A tryptophan on one of the helices of the target, the HTH-type transcriptional regulator KmtR from an unclassified Streptomyces, offered the largest nonpolar side chain of the site at which an antibody Fv was modelled. All structures and effects described here came from computation, and none was confirmed by experiment.

Target sequence: MFALLADSTRLHLLWLLAQEEADVGTLSELCAASRTGVSQHLAKLRLAGLVDTRREGRHVVYRLTDGHLRRLVIEALSHADHRVTGAAAHD

Starting Fv: VH: EVQLVESGGGVVQPGGSLRLSCAASGFILGNVSMHWVRQAPGKGLEWVSVINFIGGKTYYADSVKGRFSISRDDSKNSLYLQMNSLRTEDTALYYCAKSYLLLDPETGRLNYLLGVWGQGTTVTVSS VL: QSVLTQPPSASGTPGQRVTISCSGSSSNIGSYYVNWYQQLPGTAPKLLIYSNNRRPSGVPDRFSGSKSGTSASLAISGLQSEDEADYYCAAADNSGGDVFGGGTKLTVL

Structure prediction before any mutation:
């Protein structure tokens, strides 16, 4: 689990998926990362049970597996960068 | 697919109050950061307020601090702007906008990306 | 009283290249990404360039952005009549919100 979160691109993907489900094309665009690289990271996250998928037409849409993971991702990244919380105290 | 529909605009006297609404569809509003941006007639865009997806933290432009309050209702998938003590300079077309919060991997700083905008609702403050 | 400074107008002829400048400070453009929004007459703004120089799907490659220090620039090559619009730069700032430029009205002659 924590080793999967040590990669900065995988953290970006989890951060974006905490906001909205998305396909590989959208995630590649928003992360400024190659489609192949994003697919490989998503495969690792899916194997670890952190994301799952559904088909929407010809696109595969990724999402976080549950709300507890979403909360964990937000708390981890918010704590590491206090500017996300608007310079609020450690809430 | 993704849509934002503002409502609640109207004509009001200086010192009055008005509550704007923004109904969202195609995404979960409480999971993203949401903004109000206004445009006075014949003028440019002015950012008004944001509610952050993390804990509902709110930020306001100096021109509206203490008078405007942004909020959301997750059960209705809706964003609100409560406007009090209205002034003639608040006359504008008010847009709601959905943003991603993007991470700059080199600095760790977070950046708004206003990707989806509504068509706006008009507020006129006049005697 | 826009926080970011843009020229109020710009013009060019079809096929030409036009640039629109955006000047800020270390508390906004110097620290954060610059985005550009296009507003066609009578419509809501739409995202044109994000993260300094990236184009969303559907934006022609004749639009490009750049950033240096506390300044940013939008370039439009191969100018077309449908490019006649208002253009706004924007960035986050240290106060937790966003700031916009005053806008540039582009006229295609």
């Amino acid at each position: 689990m924590f080793a999967l979160l040590a990669d900065s691109t995988r953290l970006h993907l989890l951060w974006l998926l905490a906001q909205e489900e998305a396909d590989v094309g959208t995630l590649s665009e928003l992360c400024a990362a190659s489609r192949t690289g994003v697919s490989q990271h998503l495969a690792k996250l899916r194997l670890a049970g952190l994301v799952d998928t559904r088909r929407e037409g010809r696109h595969v849409v990724y999402r976080l597996t549950d709300g507890h993971l979403r909360r964990l991702v937000i708390e981890a990244l918010s704590h590491a960068d206090h500017r996300v919380t608007g310079a609020a105290a450690h809430d | 697919e993704v849509q934002l529909v503002e409502s609640g605009g109207g004509v009001v006297q200086p010192g009055g109050s008005l509550r704007l609404s923004c109904a969202a569809s195609g995404f979960i509003l409480g999971n993203v950061s949401m903004h109000w941006v206004r445009q006075a007639p014949g003028k440019g865009l002015e950012w008004v307020s944001v509610i952050n997806f993390i804990g509902g933290k709110t930020y306001y432009a100096d021109s509206v601090k203490g008078r405007f309050s942004i909020s959301r209702d997750d059960s209705k998938n809706s964003l609100y702007l409560q406007m009090n003590s209205l002034r003639t300079e608040d006359t504008a077309l008010y847009y709601c906008a959905k943003s991603y919060l993007l991470l700059d991997p080199e600095t760790g700083r977070l950046n708004y990306l206003l990707g989806v905008w509504g068509q706006g609702t008009t507020v006129t403050v006049s005697s | 009283q826009s926080v970011l400074t843009q020229p109020p107008s710009a013009s060019g002829t079809p096929g030409q290249r036009v640039t629109i400048s955006c000047s800020g400070s270390s508390s906004n453009i110097g620290s954060y990404y610059v985005n550009w929004y296009q507003q066609l007459p009578g419509t809501a703004p739409k995202l044109l360039i994000y993260s300094n120089n990236r184009r969303p799907s559907g934006v022609p490659d004749r639009f490009s952005g750049s950033k240096s220090g506390t300044s940013a620039s939008l370039a439009i090559s191969g100018l077309q009549s449908e490019d006649e619009a208002d253009y706004y730069c924007a960035a986050a700032d240290n106060s937790g919100g966003d700031v916009f430029g005053g806008g540039t009205k582009l006229t295609v002659l």

Numbering runs sequentially along each chain. Binder residues are marked VH or VL, and unmarked residues belong to the target.

In the starting model, VH F53 and VH I54 of CDR-H2 lay against that tryptophan, W15, and against I74. From CDR-H3, VH L101 and VH L110 also contacted W15, while VH K98 formed a salt bridge with the loop residue E20. VH N31 engaged R70, and the light chain met E29 and A32. Each variant was built on, and compared with, the incumbent, the best design up to that point.

The predicted effect of VH K57S on binding was neutral. The CDR-H2 lysine had made no persistent contact, and the serine only grazed T85. A new backbone hydrogen bond from VH L110 to D81 brought no evident benefit, and the incumbent was retained.

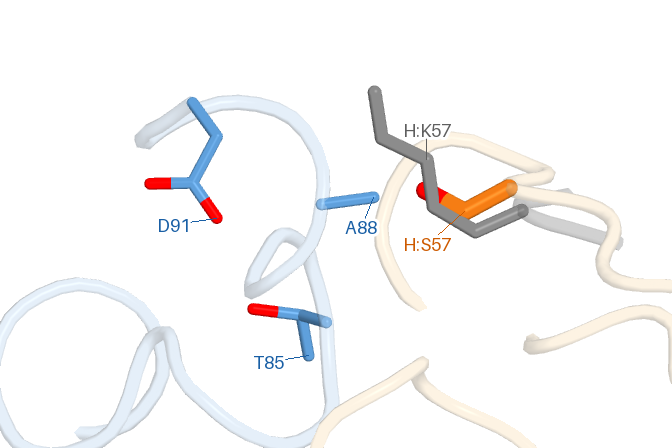
VH K57S is shown near T85, A88 and D91, with the old side chain in gray, the new one in orange and target residues in blue. These views use one predicted model apiece and draw its polar contacts as dashes; the text follows the consensus of the predictions, so the two can differ.

VL Y50F was evaluated for its effect on binding, and the prediction was favorable. The framework tyrosine had rested against E29 and hydrogen-bonded to its backbone. Phenylalanine gave up that bond but contacted both E29 and L30, suggesting that nonpolar contact with this helix was worth more than the hydroxyl. The variant became the incumbent.

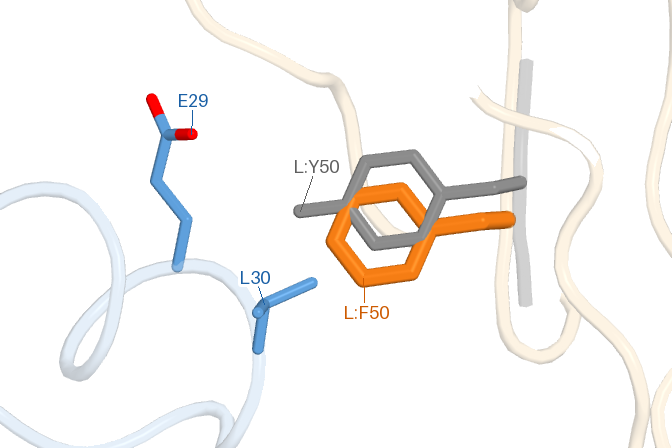
VL Y50F is shown with E29 and L30.

Following VH F27L + VL R54H + VL P56L, the target was expected to be bound about as well as by the incumbent. In CDR-H1, the leucine lost the phenylalanine's marginal contact with E20. In CDR-L2, histidine lay against A32 as arginine had, and leucine met E29 more fully than proline. These changes were either minor or offsetting, and none was kept.

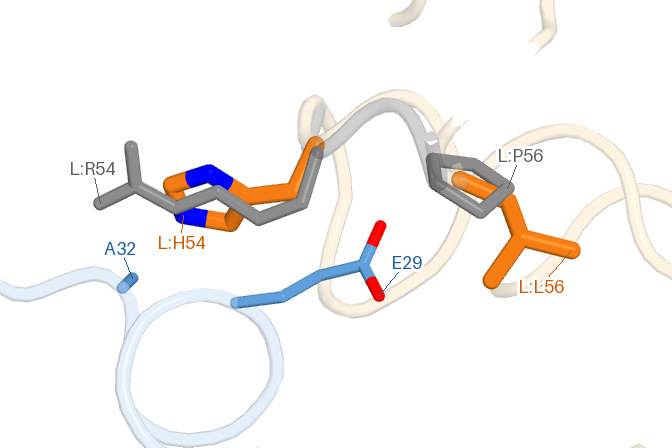
VL R54H and VL P56L are shown with E29 and A32.

The modelled effect of VH L102F + VH L110M + VL F50R was detrimental. In CDR-H3, VH F102 pressed against L16 and L30, which the leucine had only brushed, and VH M110 preserved contacts with W15 and D81. VL R50 hydrogen-bonded to the backbone of E29 and L30 but no longer packed against E29. Meanwhile, VH L103 lost both its packing and its backbone hydrogen bond with H12. The larger ring may have displaced the loop, although no single substitution could be blamed. The set was discarded.

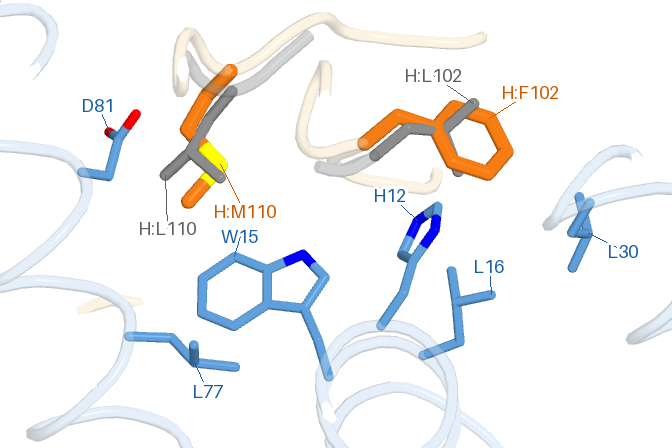
VH L110M and VH L102F are shown with H12, W15, L16, L30, L77 and D81.

For VH Y100V, the computed verdict was favorable. The CDR-H3 tyrosine had hydrogen-bonded to E20 and packed against L30, whereas valine made only light contact with L16, Q19 and L30. A hydrogen bond from VH N31 to R70 was also lost. The contacts therefore did not explain the gain, though a smaller side chain may have let the loop settle more easily. The substitution was carried forward.

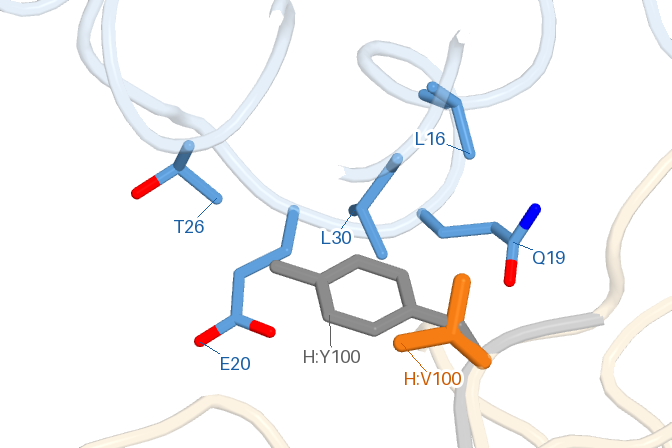
VH Y100V is shown with L16, Q19, E20, T26 and L30.

With VH L102Y, binding was predicted to be far weaker than with the incumbent. The leucine had lain against L30, but the tyrosine variant could not be placed reliably on the target, so its contacts were unknown. Together with the earlier variant containing VH L102F, this suggested limited room for an aromatic ring. Leucine was retained.

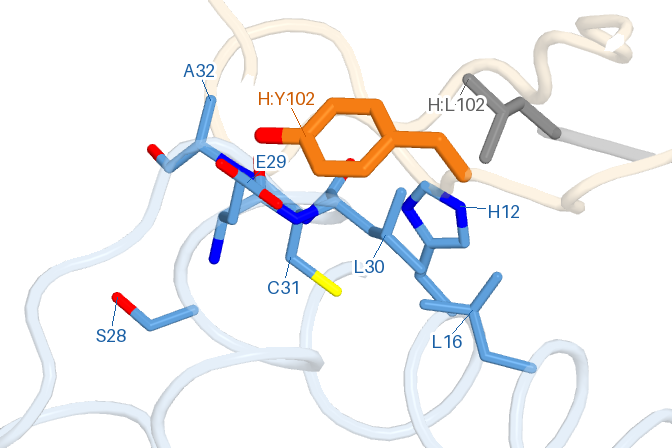
VH L102Y is overlaid on the earlier design's pose, near H12, L16 and the segment from S28 to A32.

The predicted effect of VH G55E was favorable. The CDR-H2 glycine had no consistent contact, and the glutamate came near E75, a like charge that would ordinarily repel it. Nothing in these contacts accounted for the improvement. The variant became the incumbent.

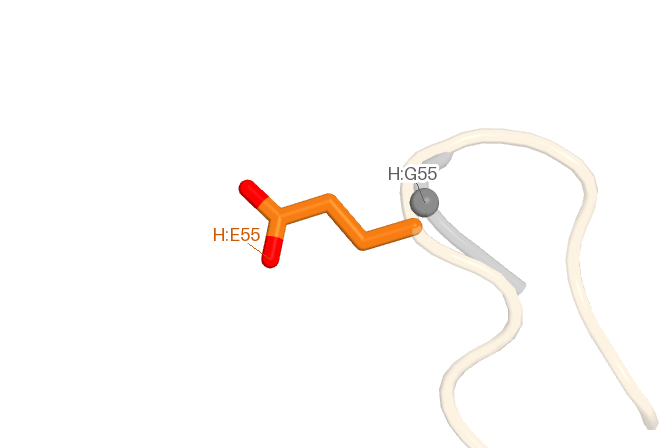
VH G55E is shown with no target residue near enough to be drawn.

VL F50Y was evaluated next, and the prediction was unfavorable. Restoring the hydroxyl recovered the hydrogen bond to the E29 backbone but sacrificed the ring's packing against E29 and L30. This mirrored VL Y50F in a different background and strengthened the inference that a nonpolar ring suited the position. Phenylalanine stayed.

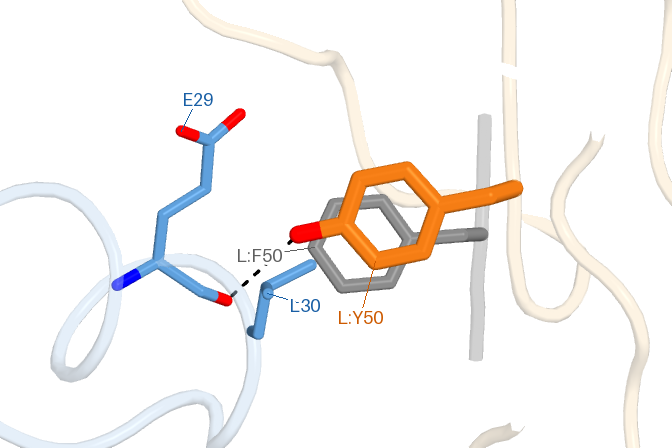
VL F50Y is shown with E29 and L30.

Following VH P105L, the target was expected to be bound about as well as before. Leucine in this part of CDR-H3 made fuller contact with S8 than proline had. VH L103 exchanged its packing against H12 for W15 and L77, while VH L102 lost its packing against L30. Gains and losses appeared to cancel, and the incumbent stood.

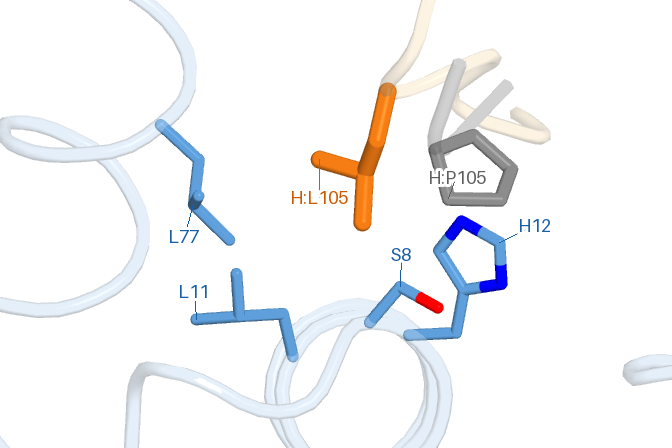
VH P105L is shown with S8, L11, H12 and L77.

The modelled effect of VL D98L was neutral. Neither side chain at this CDR-L3 position engaged the target, which probably explained why replacing a charge with a hydrophobic group mattered so little. It was not adopted.

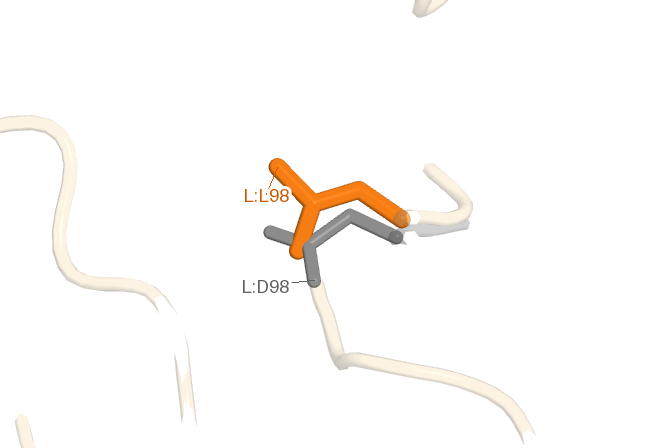
VL D98L is shown with no target residue within drawing range.

For VL S57G, the computed verdict was neutral. This CDR-L2 residue hydrogen-bonded to E29 through its backbone, an interaction that glycine preserved without a side chain. Serine was retained.

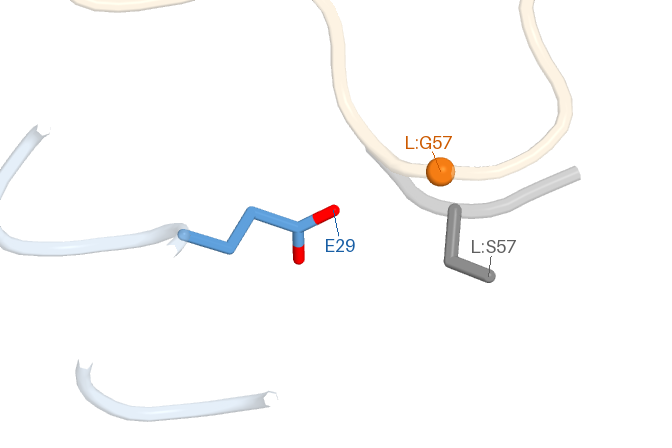
VL S57G is shown with E29.

With VL N94S, predicted binding was about equal to that of the incumbent. Asparagine and serine both only skimmed R83, so this CDR-L3 position seemed peripheral. The incumbent was unchanged.

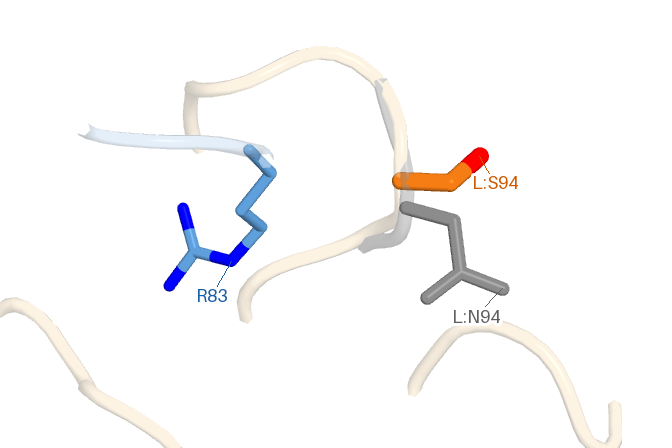
VL N94S is shown with R83.

The predicted effect of VH F27E + VH N31D + VH L103Y was strongly detrimental. VH D31 formed a salt bridge with R70, but VH E27 placed a negative charge near E20. VH Y103 kept the backbone hydrogen bond to H12, while its side chain left H12 for W15, D81 and V84 and hydrogen-bonded to D81. The binder shifted on the target: VH P105 gained contact with H12, VH V32 lost its packing against Q19, and VH L110 lost its packing against W15 and D81. Charge repulsion and crowding by the tyrosine were both plausible causes, but could not be separated. The set was discarded despite its new polar interactions.

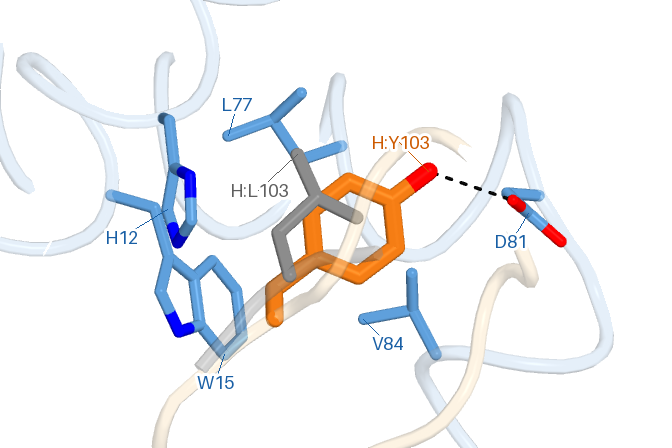
VH L103Y is shown with H12, W15, L77, D81 and V84.

VH P105L + VH L110W + VL D93Y was evaluated, and the prediction was favorable. VH L105 contacted S8 and L11, where proline had only grazed S8, and the side chain of VH L103 moved from H12 to W15. VH W110 lay against R83, replacing the leucine's contacts with W15, D81 and V84 and its backbone hydrogen bonds to D81 and R83. In CDR-L3, VL Y93 lost the aspartate's faint contact with R83. An indole can pair well with an arginine side chain, which may have helped. However, VH P105L alone had been neutral and the other substitutions were not isolated, so the gain belonged to the combination. All three were carried forward.

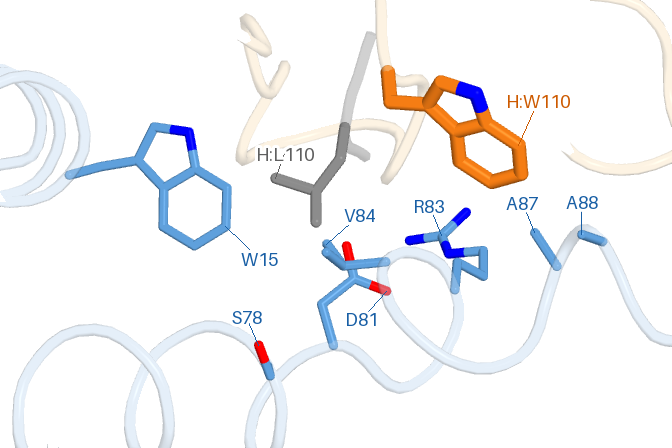
VH L110W is shown with W15, S78, D81, R83 and V84.

Following VL S57V, the target was expected to be bound about as well as by the incumbent. The backbone hydrogen bond to E29 persisted, as it had with glycine, again implying that the side chain contributed little. The substitution was not kept.

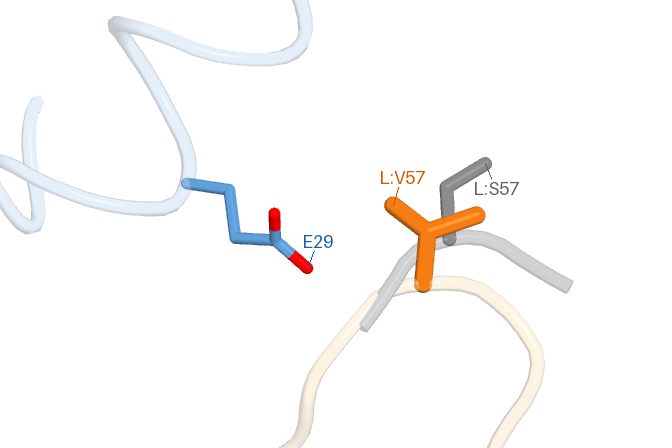
VL S57V is shown with E29.

The best design overall combined VH G55E + Y100V + P105L + L110W with VL Y50F + D93Y. It was predicted to bind far better than the starting Fv, and its interface was modelled with confidence.

Final Fv: VH: EVQLVESGGGVVQPGGSLRLSCAASGFILGNVSMHWVRQAPGKGLEWVSVINFIEGKTYYADSVKGRFSISRDDSKNSLYLQMNSLRTEDTALYYCAKSVLLLDLETGRWNYLLGVWGQGTTVTVSS VL: QSVLTQPPSASGTPGQRVTISCSGSSSNIGSYYVNWYQQLPGTAPKLLIFSNNRRPSGVPDRFSGSKSGTSASLAISGLQSEDEADYYCAAAYNSGGDVFGGGTKLTVL

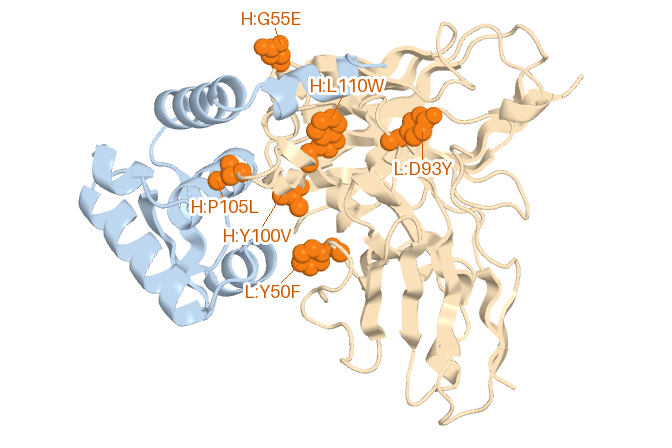
The final complex is shown with the target in pale blue, the binder in pale orange and the side chains that differ from the start as orange spheres.

Overall, the predictions favored hydrophobic coverage of the target's helices, bordered by polar anchors. W15 was covered by VH F53, VH I54, VH L101 and VH L103, with the CDR-H2 pair extending to I74. VH K98 supplied a positive charge for E20, VH N31 hydrogen-bonded to R70, and the CDR-H3 backbone bonded to H12, W15 and Q19. These roles were inferred from contacts, since none of those binder residues was substituted alone.

Around L30, the predictions favored phenylalanine at VL 50, a small aliphatic residue at VH 100 and leucine at VH 102. They also favored glutamate at VH 55, for unclear reasons, and, as a set with VL Y93, leucine at VH 105 against S8 and L11 and tryptophan at VH 110 against R83. VL 57 appeared to need only its backbone, and the substitutions at VH 57, VL 94 and VL 98 made little difference. The models argued against tyrosine at VH 102 or VL 50 and, less certainly, against phenylalanine at VH 102, arginine at VL 50, tyrosine at VH 103 and an acidic residue at VH 27 beside E20. An added hydrogen bond or salt bridge was not enough to improve predicted binding when nonpolar packing was lost alongside it.